# Nanobody replacements against a Mycolicibacterium GTP cyclohydrolase

The target was GTP cyclohydrolase from Mycolicibacterium, possibly a single domain of it: MHHVLTITYTQPIEVVDQTRPAHIDWVKAQIDAGKLLLAGRQETGAGGILVTSDIEPADVEAMIATDPYLLAGVAEYDRVGFNAGLRGPGL

The starting binder was a 121-residue nanobody: EVQLVESGGGLVQPGGSLRLSCAASGRDIKFFNWGWFRQAPGKGRELVASITYFGDSTYYPDSVEGRFTISRDNAKRMVYLQMNSLRAEDTAVYYCAATERVRPFKYKPYWGQGTQVTVSS

The predicted pose of the binder on its target:
């Protein structure tokens, strides 16, 4: 199952930016571990979006529990899981 | 309510070592994930170590990899940060942090008050 994770900031951007470098390092580590396919900022600036590889819901929860944003209390997650019935080339 | 209290900070020479402790109180912390953050004057908070409840999986940024080690003792309700080969740039207030899963994919953070580490000749 793939997962779309929406990150919503819960503190002012200047507070979130204090933890952003650690969050970016964490995202890169999850990409390197093969858990994330895409990561980026929402166009509104309200947070981020992560798209996971095919992993179990429990593995998604284990992954996000160590996100520096959650540890710092500056963001929250929402998740939508889906089964990839159709795929683009290379996915 | 969970309360976190850091200790073990202080003044140390470059190349020295310190061990920070985080005492947790209130209720059972067996299923919490843990991290250590630091904040130098005029800078943001930087995550320097984390450890998961399951499997004791750890994370360190490149700035401290090989020098810092996080560990935990659930029976004593303690989390530790061993800091070796300290440098001037490690000078900061160090905070213990934890997360509690309050429902699927939703987490509540807890912070300690911080302990000062100063690395100076």
């Amino acid at each position: 199952m793939h997962h779309v994770l929406t990150i919503t900031y819960t503190q002012p951007i200047e507070v979130v930016d204090q933890t952003r470098p650690a969050h970016i390092d964490w995202v890169k580590a999850q990409i390197d571990a093969g858990k994330l396919l895409l990561a980026g900022r929402q166009e509104t600036g309200a947070g981020g979006i992560l798209v996971t590889s095919d992993i179990e819901p429990a593995d998604v929860e284990a992954m996000i529990a160590t996100d520096p944003y959650l540890l710092a209390g500056v963001a929250e997650y929402d998740r939508v899981g889906f089964n990839a019935g159709l795929r683009g080339p290379g996915l | 309510e969970v309360q976190l209290v850091e200790s073990g900070g202080g003044l140390v020479q470059p190349g020295g070592s310190l061990r920070l402790s985080c005492a947790a109180s209130g209720r059972d912390i067996k299923f919490f994930n843990w991290g250590w953050f630091r904040q130098a004057p005029g800078k943001g908070r930087e995550l320097v170590a984390s450890i998961t409840y399951f499997g004791d999986s750890t994370y360190y940024p490149d700035s401290v990899e090989g020098r810092f080690t996080i560990s935990r003792d659930n029976a004593k309700r303690m989390v530790y940060l061993q800091m070796n080969s300290l440098r001037a740039e490690d000078t900061a207030v160090y905070y213990c942090a934890a997360t509690e899963r309050v429902r699927p994919f939703k987490y509540k953070p807890y912070w300690g008050q911080g302990t000062q580490v100063t690395v100076s000749s």

The site centred on the target's helical stretch from P57 to A72 and the strand carrying Y77, D78 and R79. The binder met it with CDR2, CDR3 and several framework residues. Numbering is sequential along each chain and follows no antibody scheme. All structures and outcomes came from computational prediction, and none was measured.

## Trial 1: G35->F

G35->F in CDR1 was predicted to be strongly deleterious. The glycine had only grazed target L71, and with phenylalanine no reliable binding pose emerged. There was probably too little room for a ring.

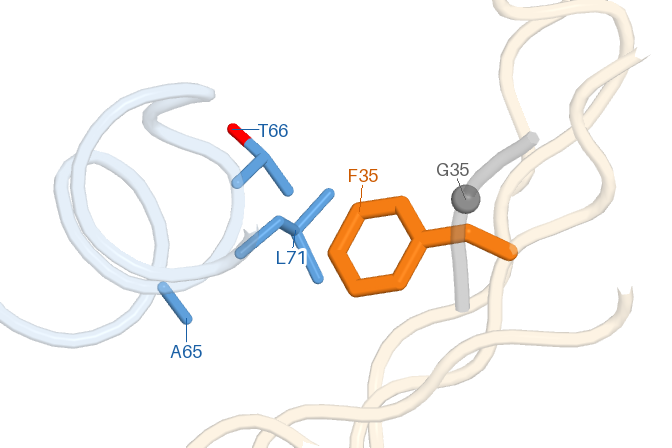
G35->F near target A65, T66 and L71, with the old residue gray, the new one orange and target residues blue. Here and below, any dashes link polar atoms that lie close in one sampled model; some don't hold up in repeat predictions, and the text doesn't count them.

## Trial 2: T99->I

With T99->I in CDR3, computed binding went down. Threonine had rested on target L71, while isoleucine also reached A65 and L70. These added hydrophobic contacts did not explain the loss.

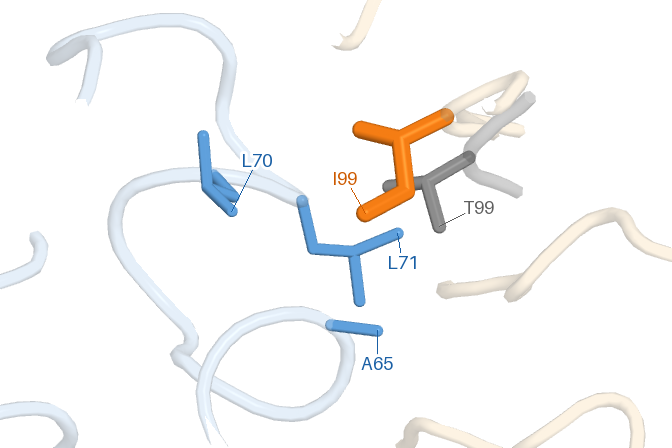
T99->I with target A65, L70 and L71.

## Trial 3: R101->G

Predicted affinity decreased sharply with R101->G in CDR3. Arginine had lain against target E61 and formed a salt bridge with it, and the glycine variant could not be placed with confidence. Removing the side chain may have both uncovered E61 and loosened the loop.

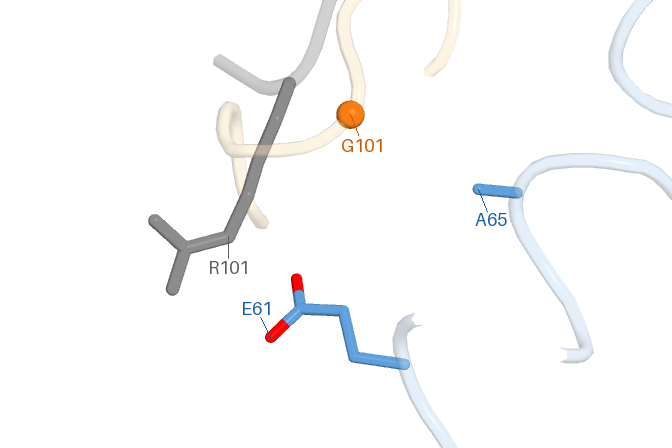
R101->G, overlaid on the earlier design's pose, with target E61 and A65.

## Trial 4: Y107->R

Y107->R, also in CDR3, sent computed binding far down. Tyrosine had hydrogen-bonded to the side chain and backbone of target E61 and packed against I64, A65 and L70. Arginine left the pose uncertain, plausibly because a flexible, charged chain suited that nonpolar patch poorly.

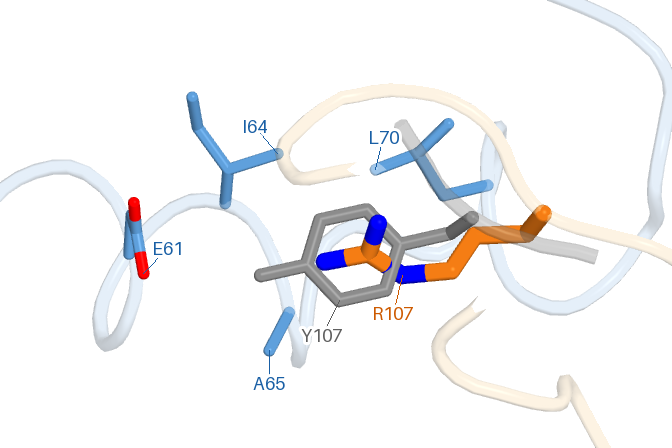
Y107->R with target E61, I64, A65 and L70.

## Trial 5: R101->Y

R101->Y was predicted to be neutral and was not kept. Tyrosine only brushed target E61, while binder T99 gained target L70 and binder Y107 lost target A65. The salt bridge thus seemed dispensable. Taken with the glycine result, this suggested that a substantial side chain mattered more than charge.

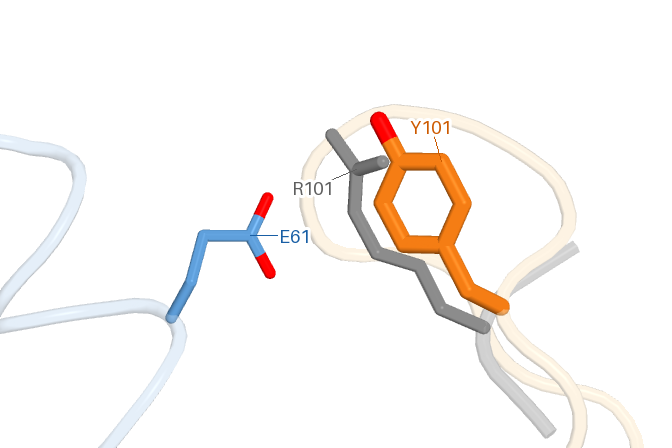
R101->Y with target E61.

## Trial 6: S50->T

Predicted affinity was essentially unchanged by S50->T in CDR2. Serine had scarcely reached target L71, whereas threonine packed against T66 and L71, and binder T99 picked up target L70. The extra methyl group fitted without evident benefit, so serine stayed.

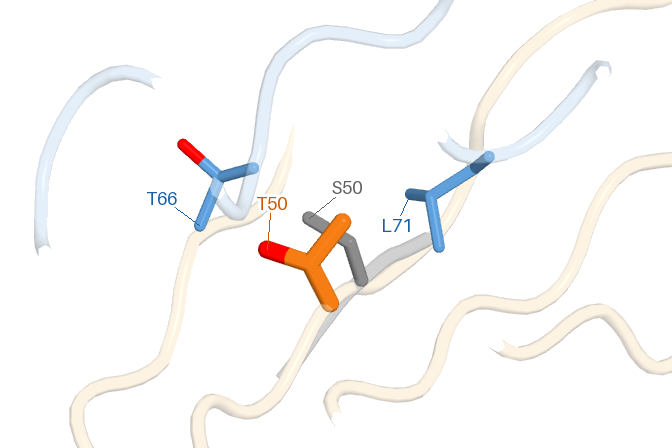
S50->T with target T66 and L71.

## Trial 7: P109->I

P109->I in CDR3 caused a large decrease in predicted affinity. Proline had sat against target G73, and the variant had no dependable pose. Proline's compact ring and restricted backbone may have held the loop in shape.

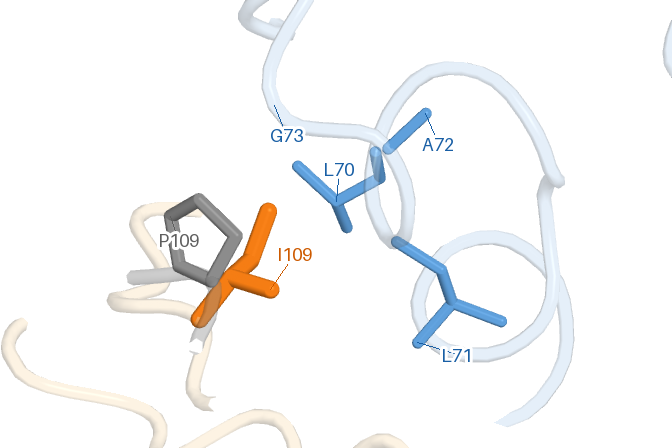
P109->I with target L70, L71, A72 and G73.

## Trial 8: Y59->P

Computed binding held level with Y59->P in CDR2, which was not adopted. Tyrosine's faint contact with target D25 disappeared, binder T58 gained target T66, and binder Y107 lost target A65. The ring apparently contributed little at this stage.

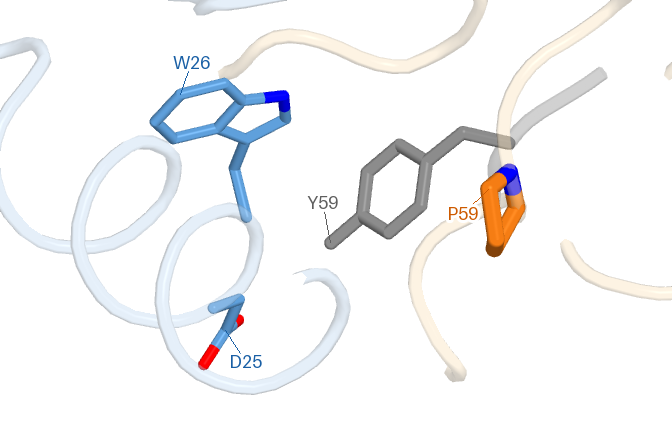
Y59->P with target D25 and W26.

## Trial 9: Y59->W

Y59->W made no real difference to predicted affinity, and tyrosine remained. Both residues merely skimmed target D25. Tolerance of proline and tryptophan alike suggested a position at the edge of the interface.

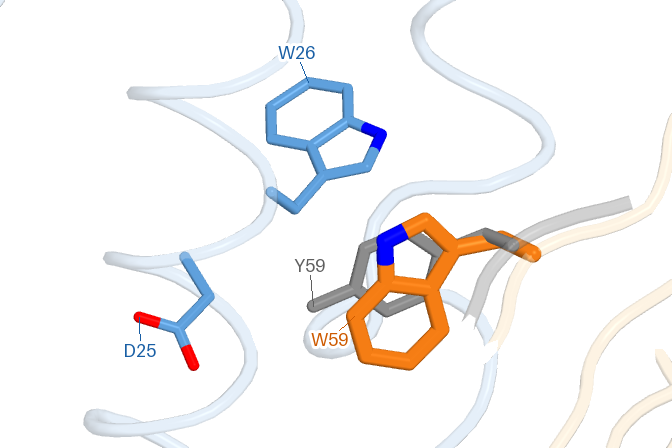
Y59->W with target D25 and W26.

## Trial 10: G35->D

For G35->D, computed binding went down steeply. No credible pose was found, and aspartate would have put a charge beside hydrophobic target L71. Since uncharged phenylalanine had a similar effect, lack of space was the simplest shared explanation.

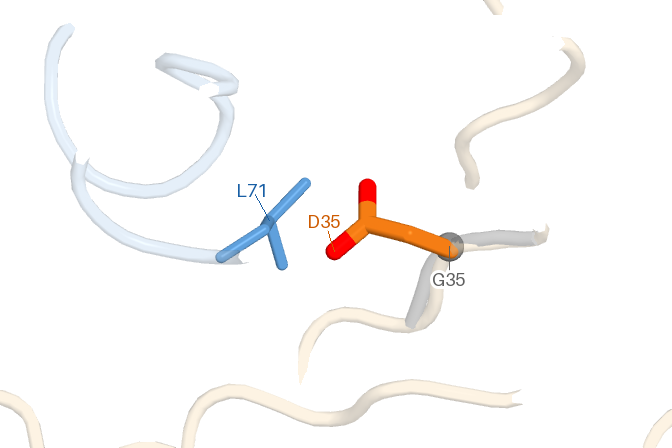
G35->D, overlaid on the earlier design's pose, with target L71.

## Trial 11: A97->E

A97->E, at the base of CDR3, was predicted to be highly deleterious. Alanine had lightly touched target L71, and glutamate left the complex without a trustworthy pose. A longer, charged side chain was probably hard to bury beside that leucine.

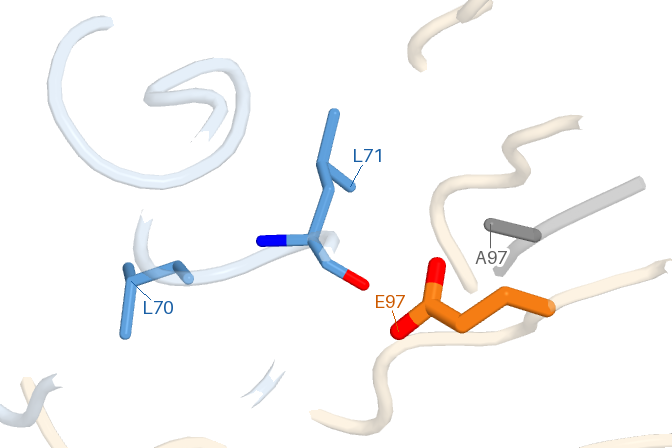
A97->E with target L70 and L71.

## Trial 12: F54->D

Predicted affinity increased with F54->D in CDR2, and this variant became the current lead. Phenylalanine had packed on target A62, but aspartate made no lasting target contact. Binder T99 gained target L70, and binder F105 lost target P57. The contacts offered no clear cause, though shedding the ring may have let the binder settle differently.

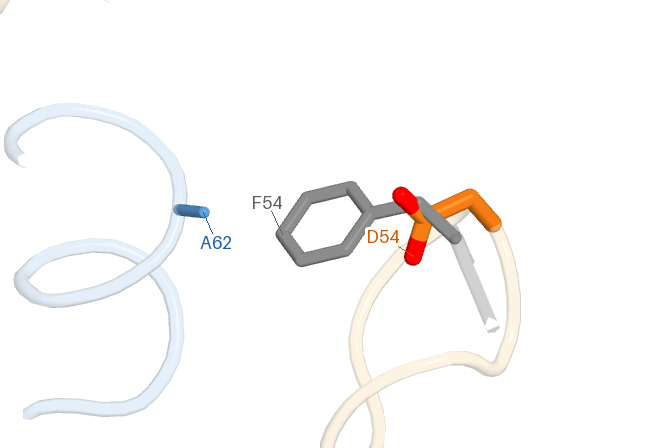
F54->D with target A62.

## Trial 13: T99->Q

Relative to the current lead, T99->Q was predicted to be deleterious. Glutamine kept threonine's packing on target L70 and L71 and added a hydrogen bond to the L70 backbone. Binder W111 gained one to the backbone of target A72, while binder Y107 traded packing on target I64 for E61. As with isoleucine, a larger side chain may have disturbed the surrounding fit.

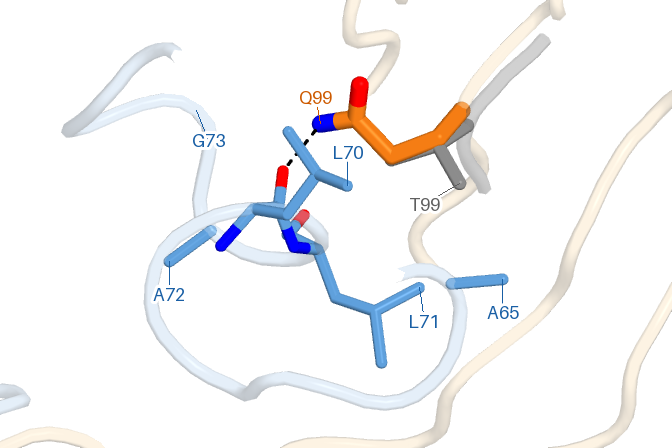
T99->Q with target A65, L70, L71, A72 and G73.

## Trial 14: T99->I

T99->I, now in the design carrying D54, drove computed binding far down. Threonine had contacted target L70 and L71, whereas isoleucine this time yielded no convincing pose. Both larger residues tried here had lowered predicted affinity, pointing to limited space.

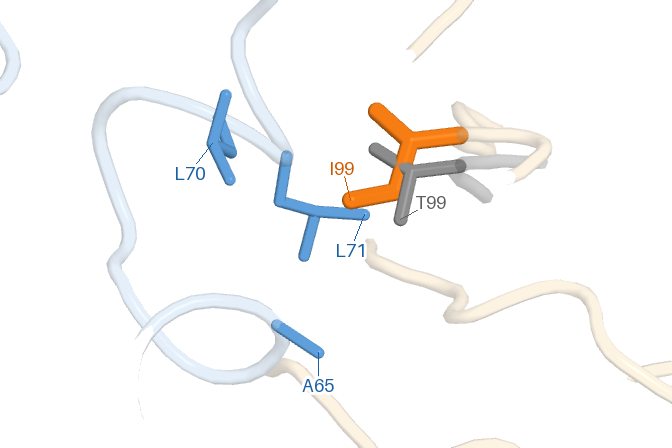
T99->I in the D54 design, with target A65, L70 and L71.

## Trial 15: T52->N

T52->N in CDR2 was predicted to be beneficial and joined D54 in the current lead. The residue's packing moved from target T66 to A62. Binder S50 now packed on target T66 and hydrogen-bonded to its backbone, and binder F37 gained target P68. Binder T99 lost target L70, and binder Y107 lost target I64. Removing threonine's branch may have let CDR2 seat better on the helix.

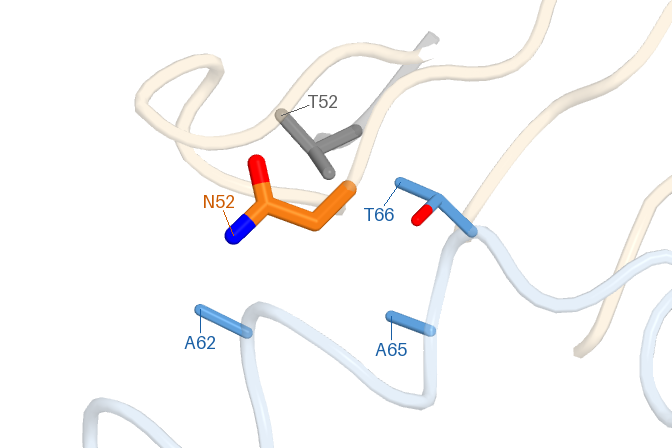
T52->N with target A62, A65 and T66.

## Trial 16: S57->V

Computed binding went up with S57->V in CDR2, which was carried forward with N52 and D54. Serine had packed on target A62 and hydrogen-bonded to its backbone. Valine kept only the packing, and binder T99 regained target L70. A small nonpolar group probably suited the alanine well enough to outweigh the lost bond.

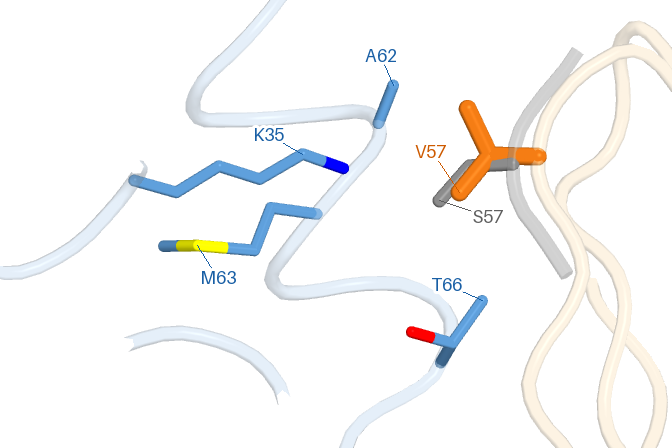
S57->V with target K35, A62, M63 and T66.

## Trial 17: F105->V

A large drop in predicted affinity followed F105->V in CDR3. Phenylalanine had covered target V60, E61, I64 and R79. Valine kept the backbone hydrogen bond to E61 but packed only on I64 and Y77, probably being too short to span the patch.

Binder K106 gained a salt bridge to target E76. However, binder R45 lost its backbone hydrogen bond with target Q18, and binder T99 and Y107 lost packing on target L70 and E61, respectively.

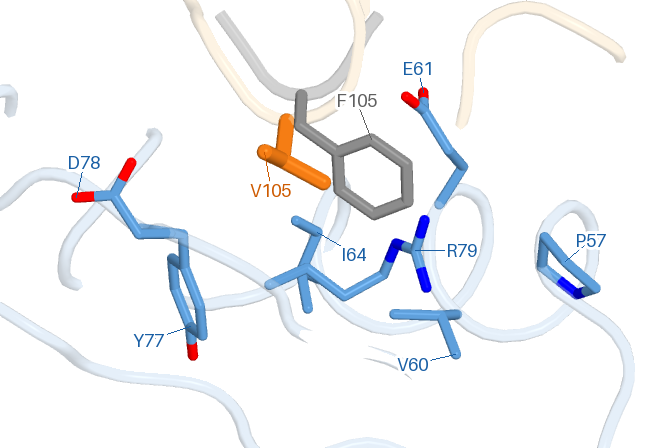
F105->V with target P57, V60, E61, I64, Y77, D78 and R79.

## Trial 18: F105->N

F105->N decreased predicted affinity, though less severely than valine had. Asparagine gave up the ring's packing and the backbone bond to target E61, only grazing E76, Y77 and D78. Binder K106 exchanged its bonds to target Y77 and D78 for a salt bridge with E76. Binder L47 gained target L71, and binder T99 lost target L70.

Both replacements suggested a need for the ring's broad surface, but the contacts did not explain why asparagine cost less.

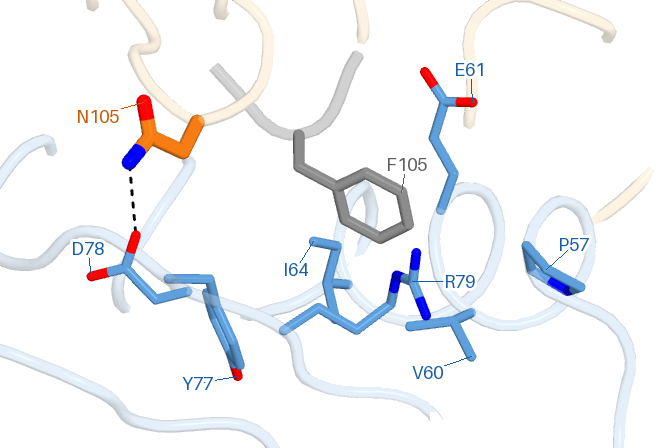
F105->N with target P57, V60, E61, I64, Y77, D78 and R79.

## The resulting design

The best design combined T52->N + F54->D + S57->V, all in CDR2. Its interface was modelled with confidence, and its predicted affinity was far above that of the start.

Its sequence was: EVQLVESGGGLVQPGGSLRLSCAASGRDIKFFNWGWFRQAPGKGRELVASINYDGDVTYYPDSVEGRFTISRDNAKRMVYLQMNSLRAEDTAVYYCAATERVRPFKYKPYWGQGTQVTVSS

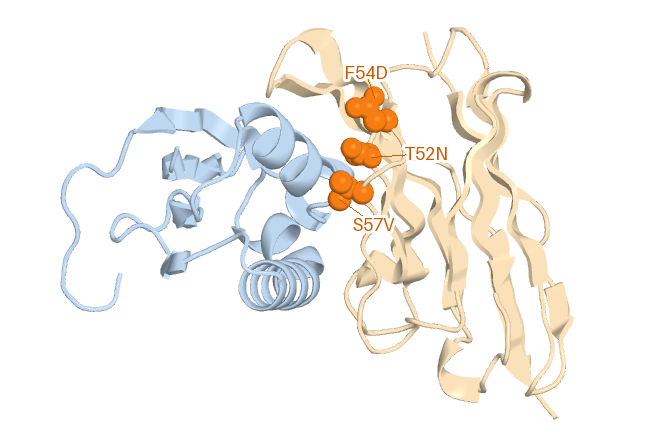
The whole final complex, with the target pale blue, the binder pale orange and the changed side chains as orange spheres.

## What this target wants from a binder

The predictions favored aromatic binder residues on the target helix: F105 over target V60, E61, I64 and R79, and Y107 against target E61 and L70. Binder position 101, beside target E61, accepted arginine or tyrosine but not glycine. Binder K106 bonded to target Y77 and D78, while framework F37, L47 and W111 together covered target P68, L71 and A72, although none of these four was varied.

Near target L70 to G73, the predictions favored compact binder residues: G35, A97, T99 and P109. Added bulk or charge there was the main thing to avoid, along with losing the rings at binder positions 105 and 107.

In CDR2, the preference was for asparagine at 52 and valine at 57 against target A62, and for aspartate over phenylalanine at 54. Binder positions 50 and 59 tolerated early replacements, but were not retested in the final design, where S50 bonded to target T66 and Y59 engaged target W26 and A29. Throughout, extra contacts alone were a poor guide to predicted affinity.